Student: A phenylalanine on one helix of this target sits in a site rich in arginines. The target is a BLUF domain-containing protein from Sphingomonadaceae, and the binder is a 74-residue minibinder.

Target sequence: MYRLVYMSRPTREMDGDEADDLLRRAKNNNDRNEITGILIHDRRRYYQYLEGDEAKVEATFARISLDKRHQAIIRLKSGTINRRQFPEWAMASKTVSADESLRASVERLVQHCDDELAAELLNFAEARDRAAANEAARPDKV

Starting binder: QPKLTPEVFDFYFKVVDMGEKFGVKVPNNFFAKENWKIIEEEFKKKLKNLSKKERKEVKEFLKKGKEFIEKLHQ

Structure prediction before any mutation:
Amino acid sequence: MYRLVYMSRPTREMDGDEADDLLRRAKNNNDRNEITGILIHDRRRYYQYLEGDEAKVEATFARISLDKRHQAIIRLKSGTINRRQFPEWAMASKTVSADESLRASVERLVQHCDDELAAELLNFAEARDRAAANEAARPDKV
Amino acid sequence: QPKLTPEVFDFYFKVVDMGEKFGVKVPNNFFAKENWKIIEEEFKKKLKNLSKKERKEVKEFLKKGKEFIEKLHQ
């Protein structure tokens, strides 16, 4: 079993229809390649954990790296793992106004993960929640 | 590879945002000292064409970034 973790940003902010299309395409590709994992995103940043067969995971990442809808792609981790952490593919999204924080959404999805992985996913979500709060609280710095 | 703490994610976001704002390409592995030095040199090339406010912003960013990278490698 192999995992790959990367971050990226969209080349422009996506509306709800564009975000839904991205989700559908990602899910279809992952289903065909027996890739599971989690996608965490808001309007500005994507964090993806992919797990499956090494060749298929690497080929999927190579296609993502050529997709013009993403930029600033950073590969954070890759390597062998003992077991799938997400036997069913999962997503947490905050691209529209919602009362729930991204961290709260992620917390429900990581209850069965290894502690280190759960902490990393929650740390990304927490950092995004803080960034959004700081942006909203900036009255004179645009 | 550094631990993926909230501080590491904040630094990643800041570096990417600054690169976009000032037209500096950011390498995938900028946590490496060698790649951070490349980023520093690219930003320094931009300084002569920036306003006083923008130069201050870039200099503060580079100072904080250097300190963060050094902290990661201690």

How do they meet?

Tutor: The binder's first helix lays Phe9 and Phe13 against that phenylalanine, target Phe124, while its acidic residues pair with target arginines. Every structure and outcome here is computed, so each statement about binding is a prediction rather than a measurement. Each variant is compared with the reference, the best design so far.

Student: What comes of changing binder asparagine 29 to glycine? It is a loop residue with no steady target contact.

Tutor: Predicted binding is about the same, and the reference stays. Glycine only grazes target Ile74 and Arg75, so little seems gained or lost.

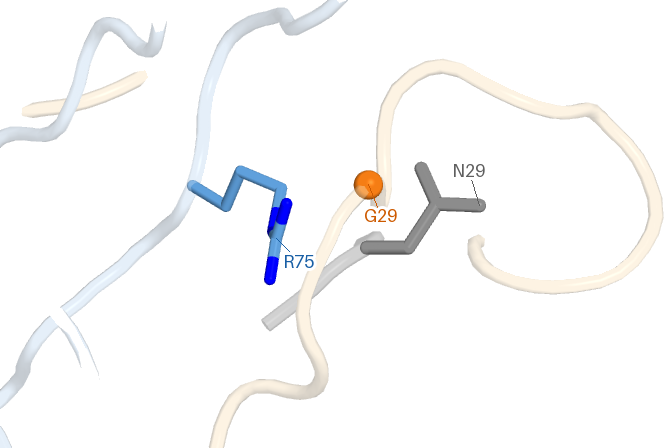
Asparagine 29 to glycine near target Arg75, with the old side chain gray, the new residue orange and the target blue. Only one of the repeated predictions is pictured each time, with dashes for its possible hydrogen bonds; some don't hold up in repeat predictions, and the text doesn't count them.

Student: And proline 6 to tyrosine with phenylalanine 9 to tyrosine? In the binder's first helix, Pro6 rests on target Asn123, and Phe9 on target Met7, Tyr47, Asn123 and Phe124.

Tutor: This variant underperforms badly in silico and is dropped. It has no reliable pose from which to read contacts. A buried hydroxyl at 9 or extra bulk at 6 could be responsible.

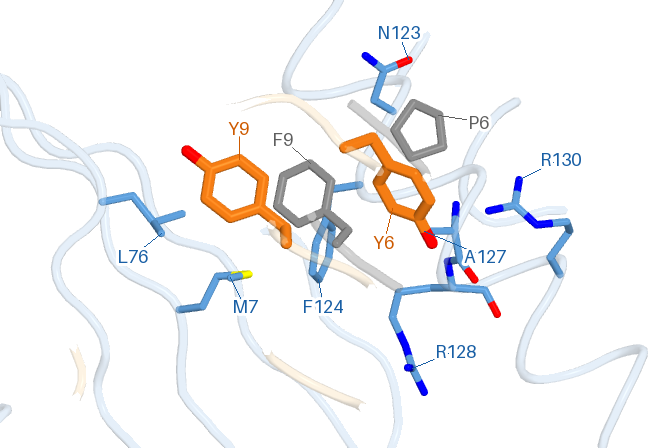
Proline 6 and phenylalanine 9 to tyrosine, laid onto the earlier pose, with target Met7, Asn123 and Phe124.

Student: What about valine 16 to phenylalanine with asparagine 28 to aspartate? The helical valine touches target Ala72, and the loop asparagine brushes target Ile73 and Ile74.

Tutor: The pair is predicted to improve binding and becomes the reference. Binder Phe16 lies against target Ile74, binder Asp28 skims target Ile74 and Arg75, and binder Phe9 gains contact with target Glu120. The ring may cover more nonpolar surface, but neither substitution can be credited alone.

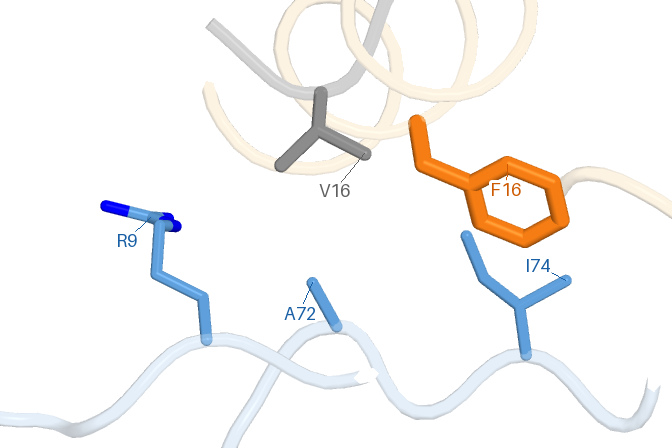
Valine 16 to phenylalanine, with target Arg9, Ala72 and Ile74.

Student: Suppose we change glutamate 20 to asparagine and aspartate 28 to tryptophan. The glutamate, in the first helix, forms a salt bridge with target Arg9, and the aspartate has just those light contacts.

Tutor: That underperforms in silico, so neither is kept. The salt bridge becomes a hydrogen bond, and tryptophan only grazes target Ile74, Arg75 and Leu76. Removing negative charges near arginines may be the cost.

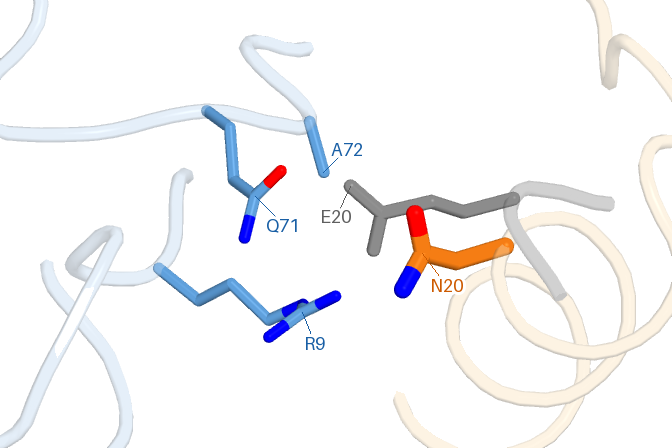
Glutamate 20 to asparagine, with target Arg9, Gln71 and Ala72.

Student: And aspartate 28 to tryptophan alone, from the same light contact with target Ile74 and Arg75?

Tutor: It is also predicted to impair binding, so aspartate stays. The ring again finds little to hold, and salt bridges from binder Glu7 to target Arg130 and binder Asp17 to target Arg9 disappear. This substitution could account for the previous result, leaving the effect of asparagine at 20 unresolved.

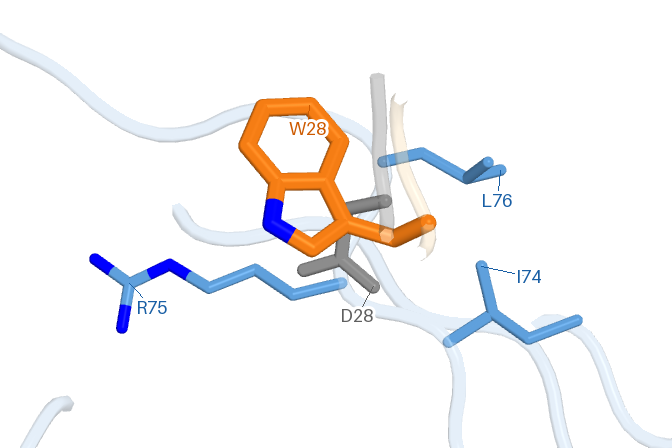
Aspartate 28 to tryptophan, with target Ile74, Arg75 and Leu76.

Student: How does asparagine 29 to glycine fare on the current reference? The asparagine still has no steady partner.

Tutor: This time it underperforms in silico and is set aside. Glycine has no steady partner either, but the binder's first helix loses contacts with target Glu120, Glu126 and Arg130, while gaining one with Ala127. The local contacts don't explain why the two backgrounds differ.

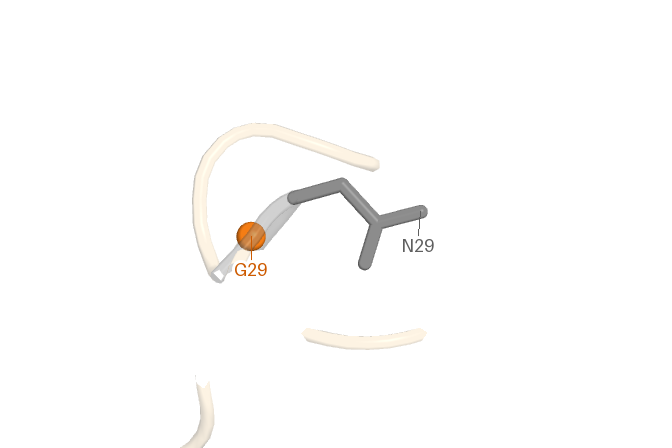
Asparagine 29 to glycine, with no target residue close enough to draw.

Student: What about proline 2 to leucine, in the binder's opening loop? The proline makes no lasting target contact.

Tutor: The variant outperforms the reference in silico and replaces it. Leucine only brushes target Leu76 and Lys77, but the pose shifts. Binder Leu4 now settles against both, and binder Gln1 moves its hydrogen bond from the backbone of target Leu76 to that of Ser78. Contacts with target Glu126 and Arg130 are lost. Removing the rigid proline may let the loop lie along the target strand.

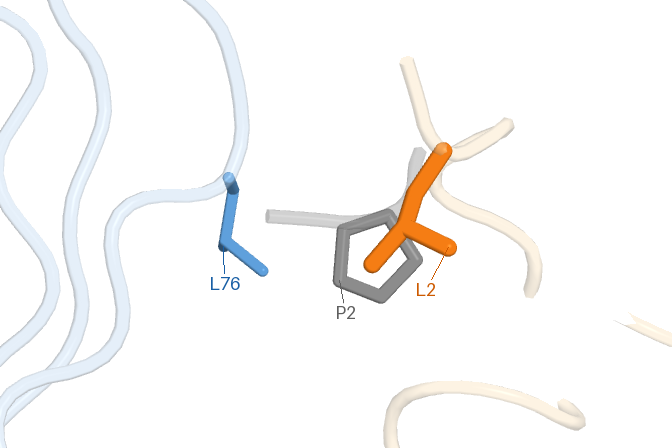
Proline 2 to leucine near target Leu76, with the old binder laid onto the new pose.

Student: And glutamate 20 to tyrosine? The glutamate now pairs with target Arg9 and Arg44.

Tutor: The prediction is impaired binding, so glutamate remains. Tyrosine reaches target Val142, but both salt bridges go, as do binder Phe16's contacts with target Arg9 and Arg45. A neutral ring seems a poor trade for an acid between arginines.

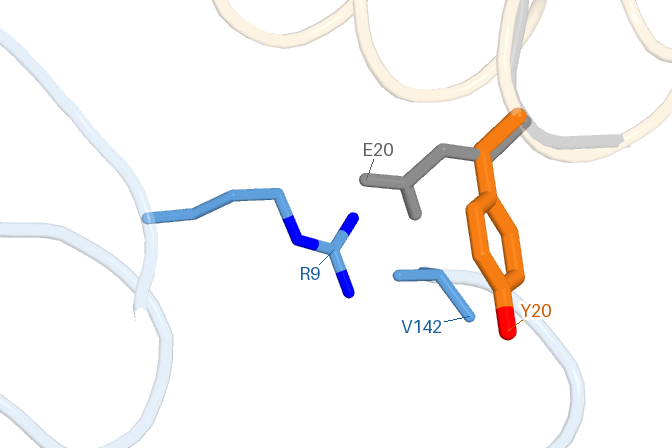
Glutamate 20 to tyrosine near target Arg9 and Val142, with the old binder laid onto the new pose.

Student: What of aspartate 28 to phenylalanine? In this pose the aspartate rests on target Ala72 and hydrogen-bonds to the backbone of Ala72 and Ile73.

Tutor: It underperforms by a wide margin in silico and is discarded. The ring scarcely reaches target Ile74. A carboxylate can accept hydrogen bonds from backbone amides, a job phenylalanine cannot take over, which probably explains the loss.

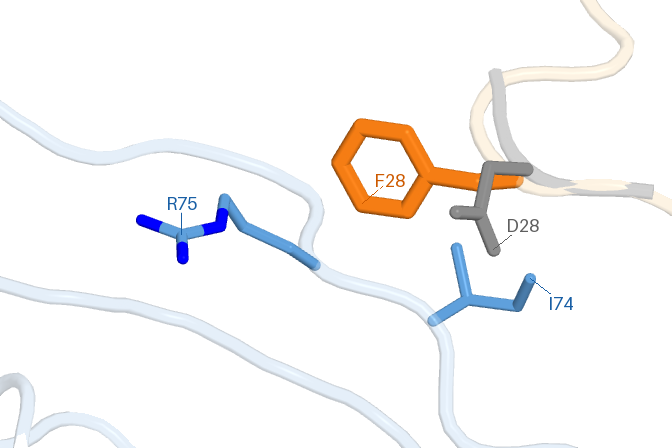
Aspartate 28 to phenylalanine near target Ile74 and Arg75, with the old binder laid onto the new pose.

Student: How about phenylalanine 13 to aspartate? That helix residue sits against target Arg45, Phe124, Ala127, Arg128 and Ala131.

Tutor: This is predicted to impair binding severely, and phenylalanine stays. Aspartate forms salt bridges with target Arg45 and Arg128 but gives up the ring's packing. Arginines offer flat faces and hydrocarbon stems as well as charge, and this patch apparently needs covering more than neutralizing.

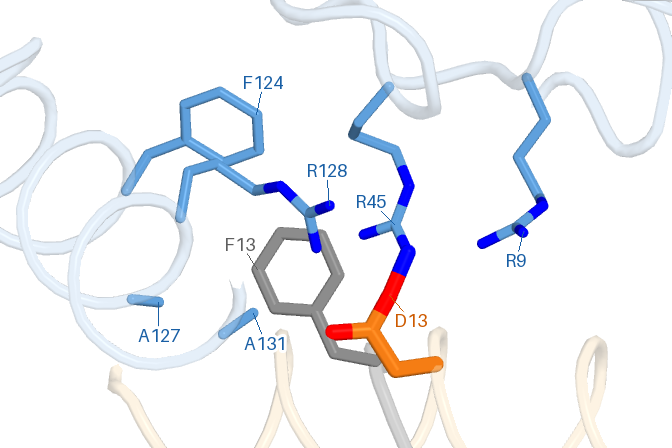
Phenylalanine 13 to aspartate, with target Arg45, Phe124, Ala127, Arg128 and Ala131.

Student: And phenylalanine 16 to glutamate with asparagine 29 to glutamine? The ring touches target Arg9, Arg45 and Ala72. The asparagine now bonds backbone to backbone with target Ile73 and also hydrogen-bonds to the backbone of Arg75.

Tutor: They come out about level in silico, leaving the reference unchanged. Glutamate pairs with target Arg9, while glutamine preserves the hydrogen bonds and leans on target Ile74. Both substitutions may be tolerated, or one may offset the other.

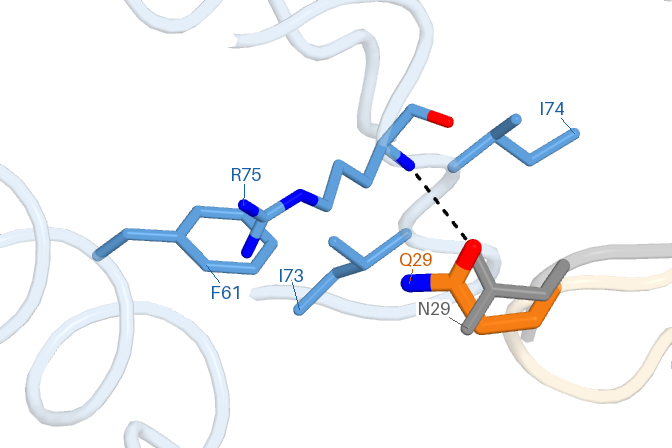
Asparagine 29 to glutamine, with target Phe61, Ile73, Ile74 and Arg75.

Student: What happens with glutamine 1 to asparagine plus aspartate 28 to tryptophan? The glutamine touches target Lys77 and bonds to the backbone of Ser78, while the aspartate holds the target backbone at Ala72 and Ile73.

Tutor: The variant greatly underperforms in silico and is not kept. The pose shifts, asparagine finds no steady contact, and tryptophan lies on target Ile74 without aspartate's hydrogen bonds. Both loops seem to lose an anchor, though their shares of the damage can't be separated.

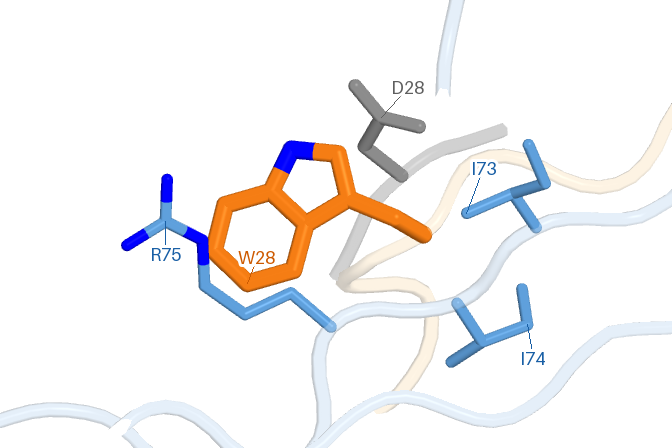
Aspartate 28 to tryptophan near target Ile73, Ile74 and Arg75, with the old binder laid onto the new pose.

Student: And phenylalanine 31 to valine? This binder loop residue covers target Ile74 and Leu76.

Tutor: Valine is predicted to impair binding, so the ring stays. The new residue makes no steady contact, probably because it is too short to reach that nonpolar stretch of strand.

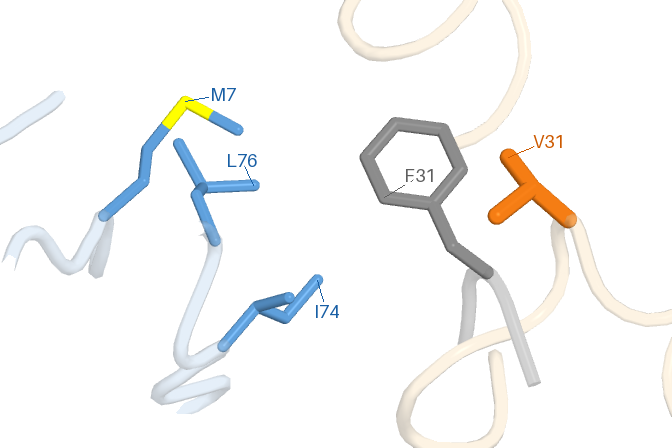
Phenylalanine 31 to valine, with target Met7, Ile74 and Leu76.

Student: What about proline 6 to lysine? The proline still rests on target Asn123.

Tutor: Lysine outperforms it in silico and is carried forward. It keeps that contact and adds a salt bridge with target Glu126. A slender, positive side chain plausibly suits this acidic spot in an otherwise largely basic site.

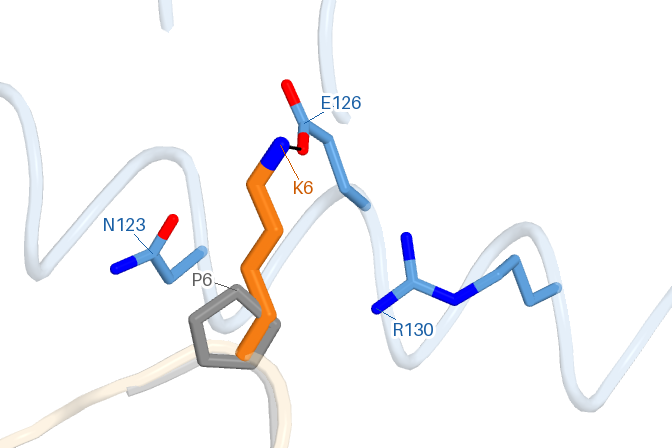
Proline 6 to lysine, with target Asn123, Glu126 and Arg130.

Student: And leucine 4 to valine? From the opening loop, the leucine nestles against target Leu76, Lys77 and Glu120, and its backbone hydrogen-bonds to target Asn123.

Tutor: Predicted binding is sharply impaired, so leucine is retained. Valine keeps only the contact with target Glu120. It is nonpolar too, but seemingly lacks the reach to span the target's strand and helix.

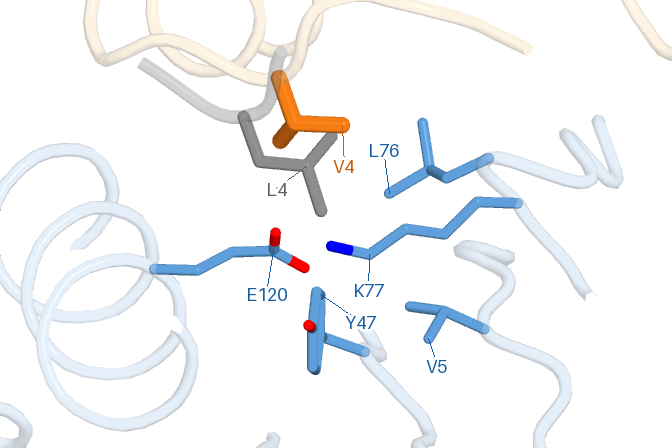
Leucine 4 to valine, with target Leu76, Lys77 and Glu120.

Student: How does phenylalanine 30 to tryptophan do? That loop residue touches target Ile74.

Tutor: There is little change in silico, and the reference stands. Tryptophan has no steady contact, and binder Lys6 loses its partners and sits near the like charge of target Arg130. A new salt bridge from binder Asp28 to target Arg9 may compensate.

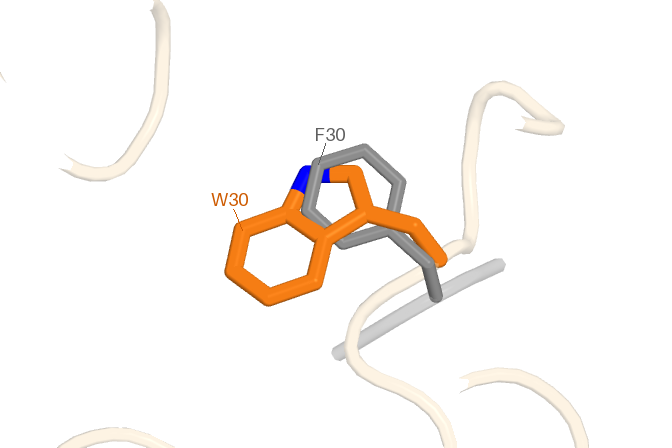
Phenylalanine 30 to tryptophan, with the old binder laid onto the new pose and no target residue close enough to draw.

Student: Which design is best overall?

Tutor: The one combining proline 2 to leucine, proline 6 to lysine, valine 16 to phenylalanine and asparagine 28 to aspartate. It far outperforms the start in silico, and its interface is predicted with confidence.

Final binder: QLKLTKEVFDFYFKVFDMGEKFGVKVPDNFFAKENWKIIEEEFKKKLKNLSKKERKEVKEFLKKGKEFIEKLHQ

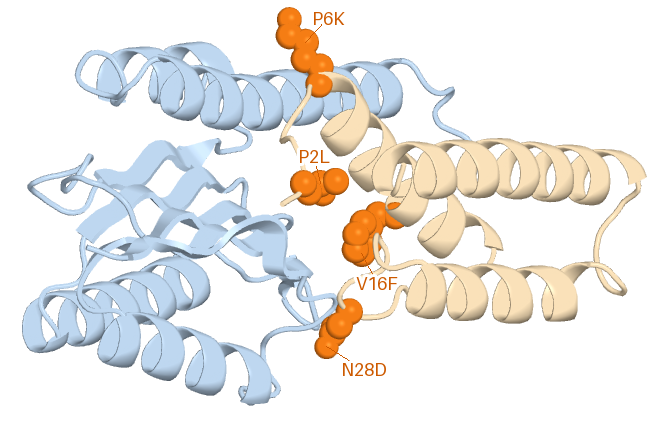
The final complex, with the target pale blue, the binder pale orange and side chains that differ from the start as orange spheres.

Student: So what does this target want from a binder?

Tutor: The predictions favor a nonpolar center, with binder Phe9 and Phe13 around target Phe124, and binder Leu4, Tyr12 and Phe31 along the target strand. Around it, they favor glutamate at binder position 20 for target Arg9 and Arg44, lysine at 6 for target Glu126, aspartate at 28 for the target backbone, and leucine over proline at 2. Binder positions 16 and 30 look more tolerant, though 16 only changes alongside another substitution.

They disfavor aromatic rings at binder positions 20 and 28, shortening 4 or 31 to valine, the tyrosine pair at 6 and 9, and, in one background, glycine at 29. They also weigh heavily against trading the ring at 13 for an acid, even though it gains salt bridges.